Designing an antibody against a SiaC family protein

The target is a SiaC family regulatory phosphoprotein domain-containing protein from Betaproteobacteria, possibly just one domain of it. The site spans loops and helices, with an acidic stretch beside a patch of aromatic residues.

Target sequence: MQALHIPATKETPEVRLDPVNMSFHLSGESYPENAMAFYAPVRASLQSFLESPAVGSGVQAHFNLRYFNSASTKLIRALVGMLQQKAAEGIRIVAHWHHDPDDDMMAEFGADLKDEFDAIEFNLVASETV

Starting antibody Fv: VH: QVQLVQSGAEVKKPGSSVKVSCKASGGDFFKYAYHWVRQAPGQGLEWIGRIFQIMDTTNYNQKFKGRATITADKSTSTAYMELSSLRSEDTAVYYCARGRAPSSYYLAYWGQGTLVTVSS VL: QIQLTQSPSSLSASVGDRVTITCSASSSVRRMYWYQQKPGKAPKAWIYYTNKLQSGVPSRFSGSGSGTDYTLTISSLQPEDFATYYCQQGRSNLTTFGGGTKVEIK

All structures and outcomes here are computed predictions, untested by experiment. Numbering is sequential along each chain. Residues marked heavy or light belong to the antibody, and all others to the target.

What does heavy A101G + light R91K + light T95A do to the starting design? The calculation strongly disfavors it. Heavy Ala101 originally rests against Asp102 and Asp103, light Arg91 only grazes Glu108, and light Thr95 has no lasting contact. The mutant cannot be placed reliably on the target. Glycine may loosen CDR-H3, but the three effects cannot be separated.

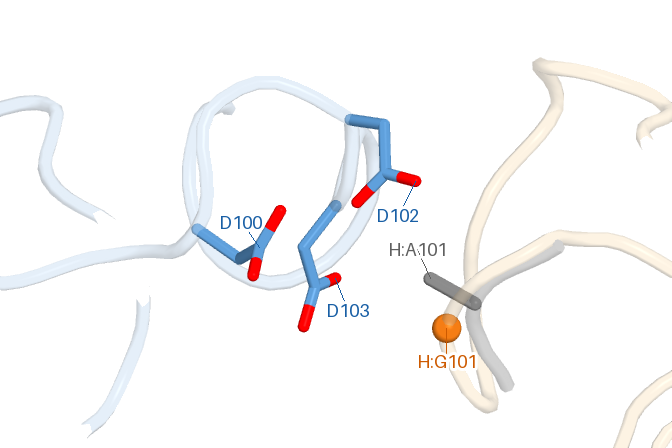
Heavy A101G is shown near Asp100, Asp102 and Asp103, with the old side chain gray, the new one orange and target residues blue. Only one of the repeated predictions is pictured each time, with dashes for its possible hydrogen bonds; only those that persist from model to model count as bonds in the text.

How does heavy K31R + M55F + Y105S fare? Predicted affinity is much lower. In the starting design, heavy Lys31 forms a salt bridge with Glu29, heavy Met55 lies against Asn69, Ser70 and Met105, and heavy Tyr105 hydrogen-bonds to Asp104 and Glu108. The new contacts are uncertain, though serine is probably too short to span both acids.

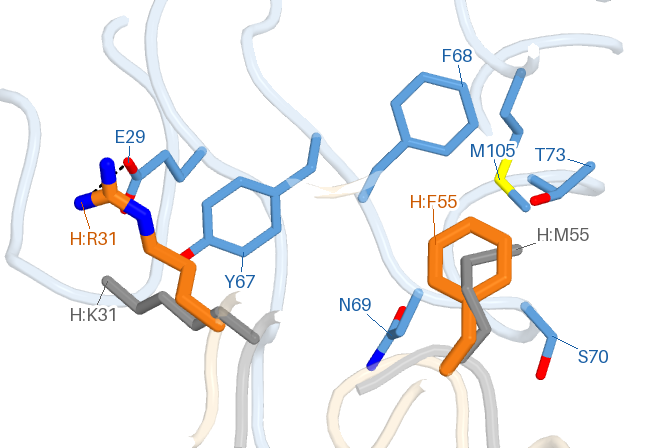
Heavy M55F and K31R appear with Glu29, Tyr67, Asn69 and Ser70.

What about heavy Y106F + light Y49F? This design is disfavored by the calculation. Each mutation removes a hydroxyl: heavy Tyr106 only brushes Asp104, while light Tyr49 hydrogen-bonds to the backbone of Pro101. Losing that bond could explain the result, but there is no dependable model of the new complex.

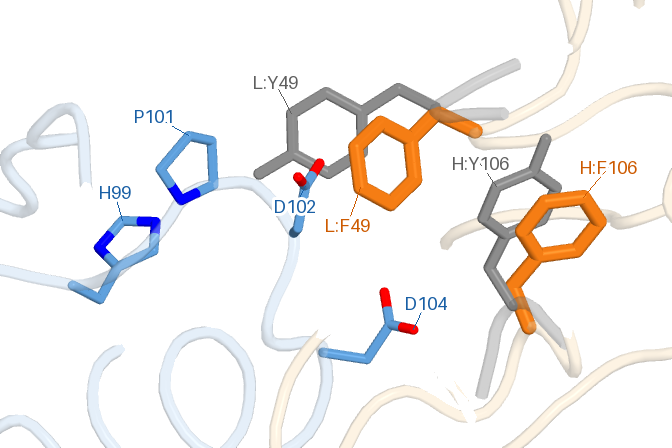
Light Y49F and heavy Y106F are drawn with His99, Pro101, Asp102 and Asp104.

Where does heavy S103N + heavy Y105F + light S92P land? Far below the start in predicted affinity. Heavy Ser103 normally hydrogen-bonds to Asp103 and the Met105 backbone, while heavy Tyr105 and the backbone of light Ser92 both bond to Glu108. Phenylalanine lacks a hydroxyl and proline a backbone NH, so this network may unravel, although the new arrangement is unresolved.

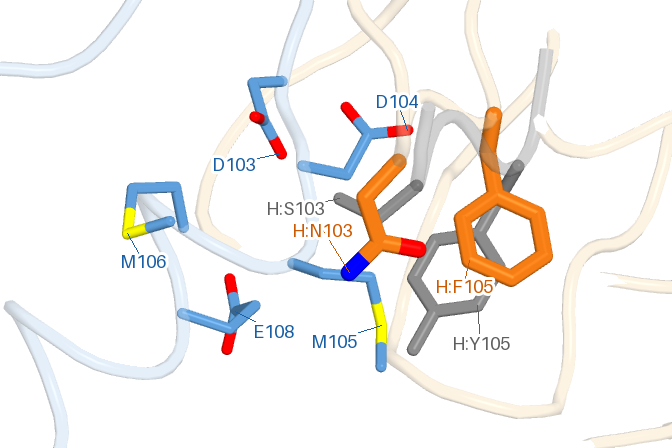
Heavy S103N and Y105F are shown beside Asp103, Asp104, Met105 and Glu108.

What happens with heavy K31R + P102Y + Y105P? It is heavily disfavored by the calculation. Heavy Lys31 and heavy Pro102 both lean on Tyr67 in the running best, and the heavy Tyr105 backbone bonds to Asp104. Removing one proline and adding another could reshape CDR-H3, though no trustworthy placement emerges to confirm it.

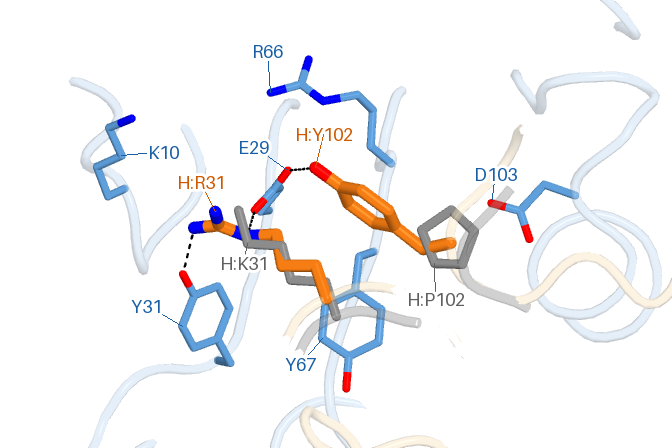
Heavy K31R and P102Y appear with Glu29, Tyr31, Tyr67 and Asp103.

How does heavy F52I + heavy Y105P + light Q54E compare? Predicted affinity falls sharply. Beforehand, heavy Phe52 touches Met105 and light Gln54 has no steady partner; afterward, the binding geometry is unclear. Proline at heavy 105 cannot donate a backbone hydrogen bond to Asp104, which makes it a plausible cause.

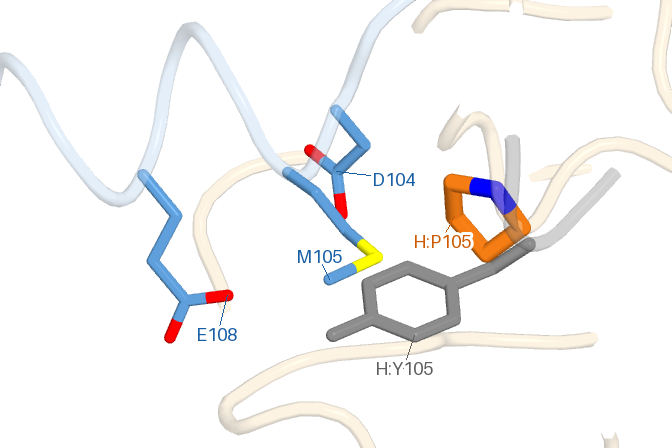
Heavy Y105P is drawn with Asp104, Met105 and Glu108.

What comes of heavy P102Y + heavy S103K + light R30S? The calculation disfavors it by a wide margin. The mutations replace residues that contact Tyr67, Asp103 and Asp112, respectively. The new interface cannot be read with confidence, but serine has no charge to sustain the salt bridge from light Arg30 to Asp112.

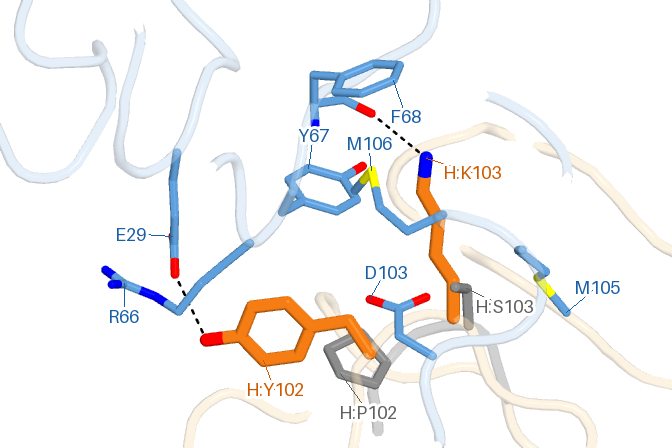
Heavy S103K and P102Y are shown with Tyr67, Phe68, Asp103 and Met105.

And heavy M55K + Y105R? Predicted affinity is lower, so the start remains the running best. Positive charges replace the side chains lying against Asn69, Ser70, Met105 and Asp104, and their own contacts are uncertain. Adding positive charge near an acidic site is apparently not enough.

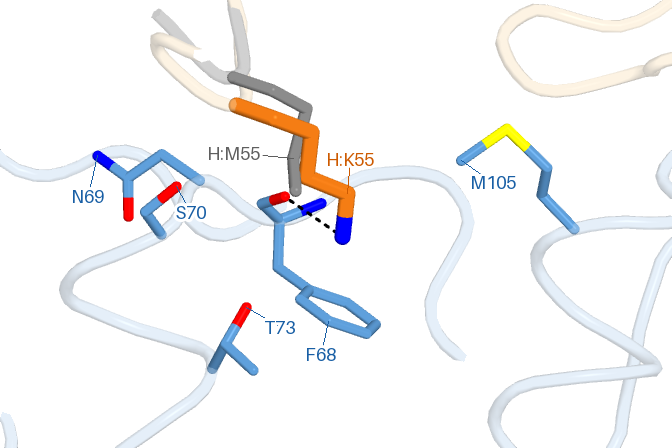
Heavy M55K appears beside Phe68, Asn69, Ser70 and Met105.

What is the effect of heavy M55Q + light Y33L + light N93D? The design is favored by the calculation and becomes the running best. Heavy Gln55 gives up methionine's contact with Met105 but hydrogen-bonds to the backbones of Phe68 and Ser70, a natural role for an amide. Light Leu33 touches Asp104 without tyrosine's hydrogen bond, and light Asp93 loses a faint contact with Met105.

Elsewhere, light Arg30 gains a salt bridge to Glu108 as heavy Tyr105 loses its bond there, and other hydrogen bonds come and go. No single mutation can take the credit.

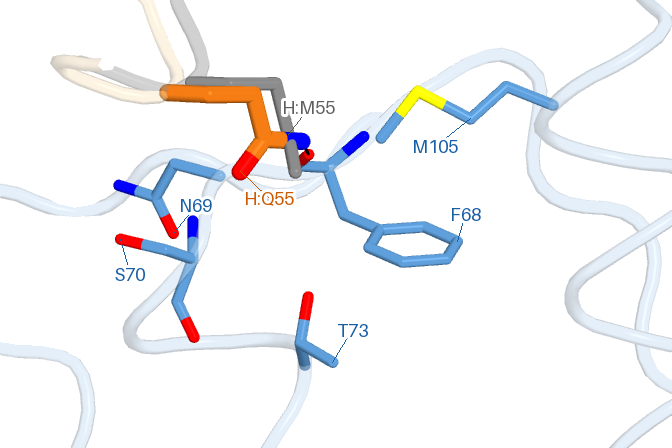
Heavy M55Q is drawn with Phe68, Asn69, Ser70 and Met105.

How does adding heavy F52L + Y106N turn out? Predicted affinity is much higher, and both mutations are carried forward. Heavy Leu52 keeps phenylalanine's contact with Met105. Heavy Asn106 hydrogen-bonds to Asp102, where tyrosine only rested against it, and retains the backbone bond to Asp104.

The heavy Ser103 backbone also gains bonds to Asp103 and Met105, although heavy Arg100 loses its salt bridge with Asp102. The smaller side chains may together let CDR-H3 settle more closely along the acidic stretch.

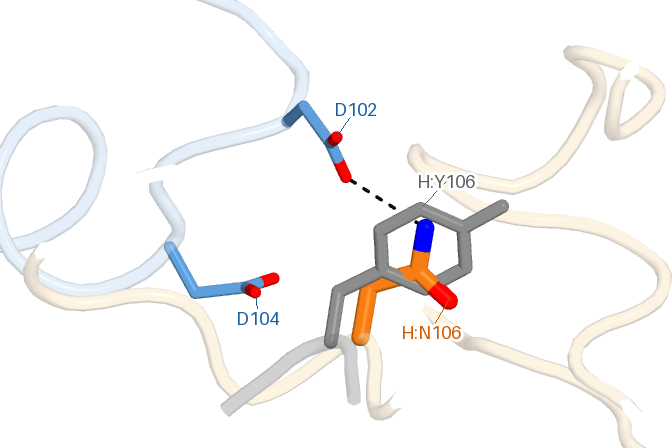
Heavy Y106N is shown with Asp102 and Asp104.

What follows from heavy I54L + Q55M + A101R? The calculation favors it, making it the new running best. Heavy Leu54 keeps isoleucine's contacts with Tyr31 and Tyr67 and extends to Phe68 and Asn69. Heavy 55 returns to methionine, lying against Asn69 and Ser70 without glutamine's hydrogen bonds.

Where alanine touched only Asp103, heavy Arg101 also reaches Asp102, forms a salt bridge with Asp100 and bonds to the Thr129 backbone. Wider nonpolar contact and a well-placed charge probably outweigh the losses, which include the heavy Ser103 backbone bond to Asp103.

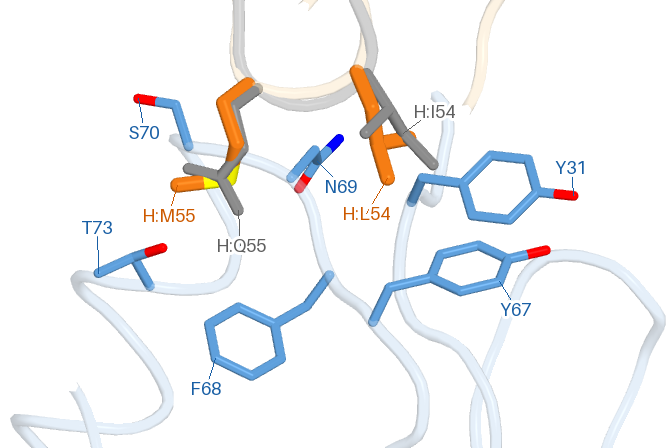
Heavy I54L and Q55M appear with Tyr31, Tyr67, Phe68, Asn69 and Ser70.

How does heavy K31R + heavy R101V + light R30S do? It is much lower in predicted affinity than the running best. Heavy Arg31 keeps Tyr67 but loses lysine's contacts with Glu29 and Tyr31. Heavy Val101 no longer reaches Asp100 or Thr129, and light Ser30 forfeits salt bridges to Glu108, Asp112 and Asp115. Lost charge pairing across the site is the likely reason.

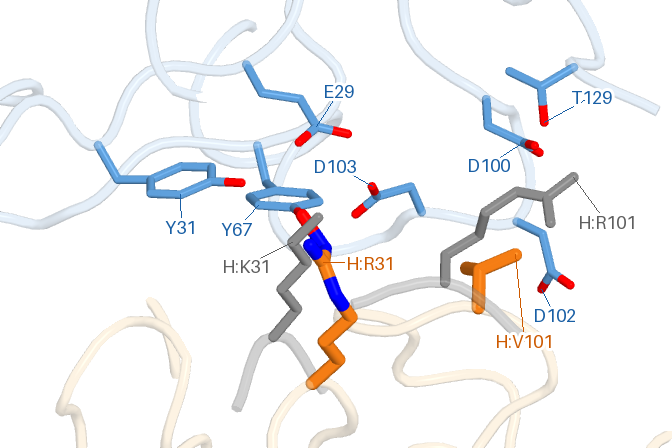
Heavy R101V and K31R are drawn with Glu29, Tyr31, Tyr67, Asp100 and Thr129.

What does heavy S104G + light Y48L bring? A design strongly disfavored by the calculation. Heavy Gly104 loses serine's hydrogen bonds to Asp104 and the Asp102 backbone. Light Tyr48, a framework residue, covers Pro101 and Asp102 and bonds to Glu128, whereas leucine merely skims Asp102. Bonds gained elsewhere seem not to make up for these losses.

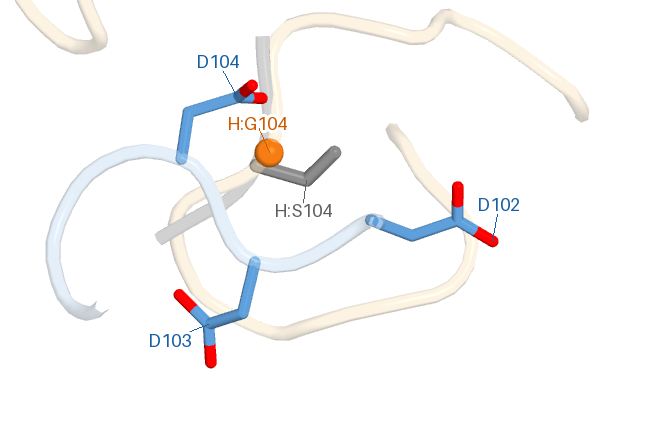
Heavy S104G is shown beside Asp102, Asp103 and Asp104.

What about heavy L54I + R101G + Y105P? Predicted affinity drops steeply. In the running best, these positions engage the aromatic patch, Asp100 and Asp104, respectively. The mutant's placement is unreliable, but glycine cannot keep the salt bridge and proline cannot donate the backbone hydrogen bond.

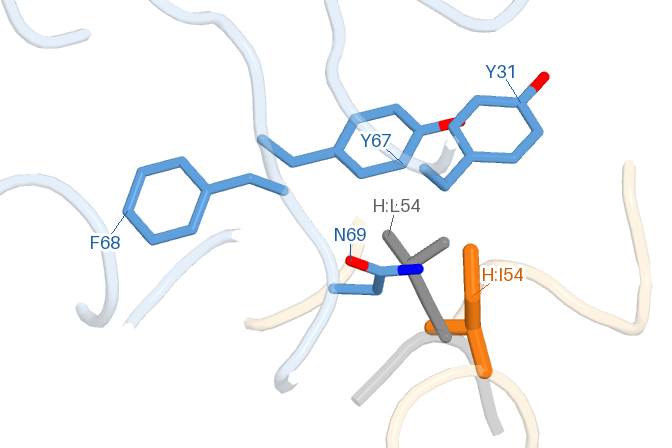
Heavy L54I appears with Tyr31, Tyr67, Phe68 and Asn69.

Where does heavy K31R + S103K + Y105S stand? The calculation strongly disfavors it. Heavy Arg31 holds Glu29 this time but loses Tyr31 and Tyr67. Heavy Lys103 trades serine's bonds with Asp103 and Met105 for one to the Phe68 backbone. Heavy Ser105 still bonds to Asp104 but lacks the ring's packing against Asp104 and Met105. Together, the changes suggest a looser fit.

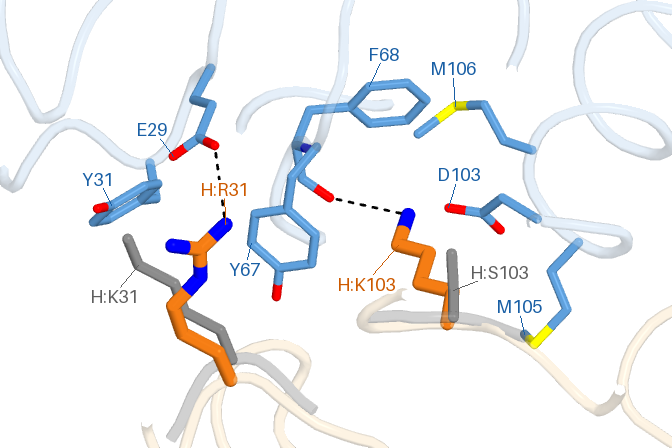
Heavy S103K and K31R are drawn with Glu29, Tyr31, Phe68, Asp103 and Met105.

How does heavy L54M + heavy N106Y + light R31V fare? Its predicted affinity is far lower. The mutations replace the leucine on the aromatic patch, the asparagine bonded to Asp102 and an arginine paired with Glu108. The modelled complex is too uncertain to show which change matters most.

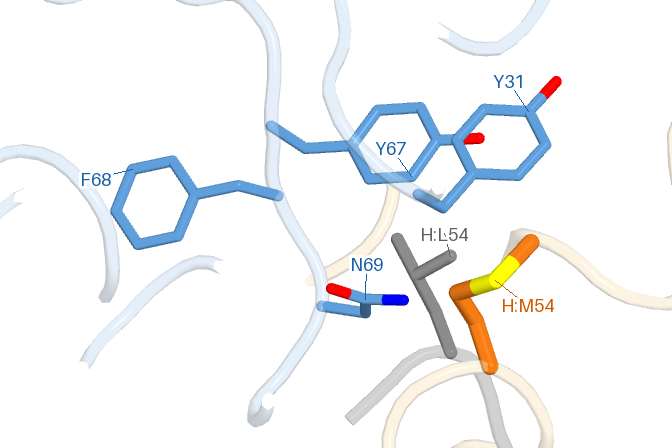
Heavy L54M is shown with Tyr31, Tyr67, Phe68 and Asn69.

What happens with heavy S103M + heavy N106Y + light Y48T? It is markedly disfavored by the calculation, falling far behind the running best. Heavy Met103 adds contacts with Tyr67 and Met106 but loses serine's side-chain bond to Asp103. Heavy Tyr106 loses the bond to Asp102, while light Thr48 gains one there and gives up Pro101 and Glu128. With so many offsetting changes, the contacts do not clearly explain the drop.

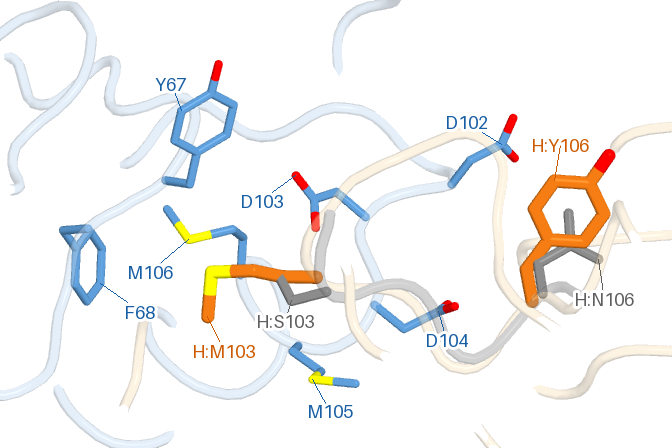
Heavy S103M and N106Y appear with Tyr67, Asp102, Asp103 and Met106.

Which design is best overall? The one formed by adding heavy I54L + Q55M + A101R. It differs from the start by heavy F52L + I54L + A101R + Y106N and light Y33L + N93D, with much higher predicted affinity and a confidently modelled interface.

Final sequence: VH: QVQLVQSGAEVKKPGSSVKVSCKASGGDFFKYAYHWVRQAPGQGLEWIGRILQLMDTTNYNQKFKGRATITADKSTSTAYMELSSLRSEDTAVYYCARGRRPSSYNLAYWGQGTLVTVSS VL: QIQLTQSPSSLSASVGDRVTITCSASSSVRRMLWYQQKPGKAPKAWIYYTNKLQSGVPSRFSGSGSGTDYTLTISSLQPEDFATYYCQQGRSDLTTFGGGTKVEIK

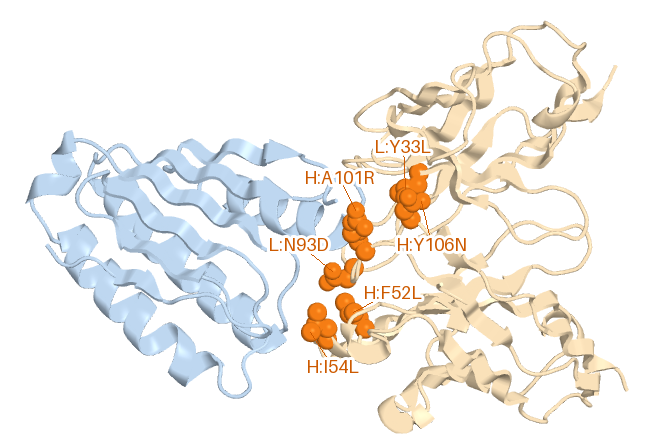
The whole final complex shows the target in pale blue and the antibody in pale orange, with side chains that differ from the start as orange spheres.

What does this target want from a binder? The predictions favor a CDR-H3 that follows the stretch from Asp100 to Met105: arginine at heavy 101, small hydrogen-bonding side chains at heavy 103, 104 and 106, and tyrosine at heavy 105. They favor heavy Lys31, heavy Leu54 and heavy Pro102 around Tyr67, with the lysine also reaching Glu29, and heavy Leu52 against Met105. Light Arg30 and light Arg31 supply positive charge to the acidic helix, while light Tyr48 and light Tyr49 offer rings to Pro101 and hydrogen bonds to Glu128 and His99.

The predictions disfavor designs that remove those salt bridges, introduce glycine or proline into CDR-H3, enlarge heavy Ser103, replace heavy Tyr105 or put arginine at heavy 31. Because every design changes several residues, these preferences are inferred from combinations.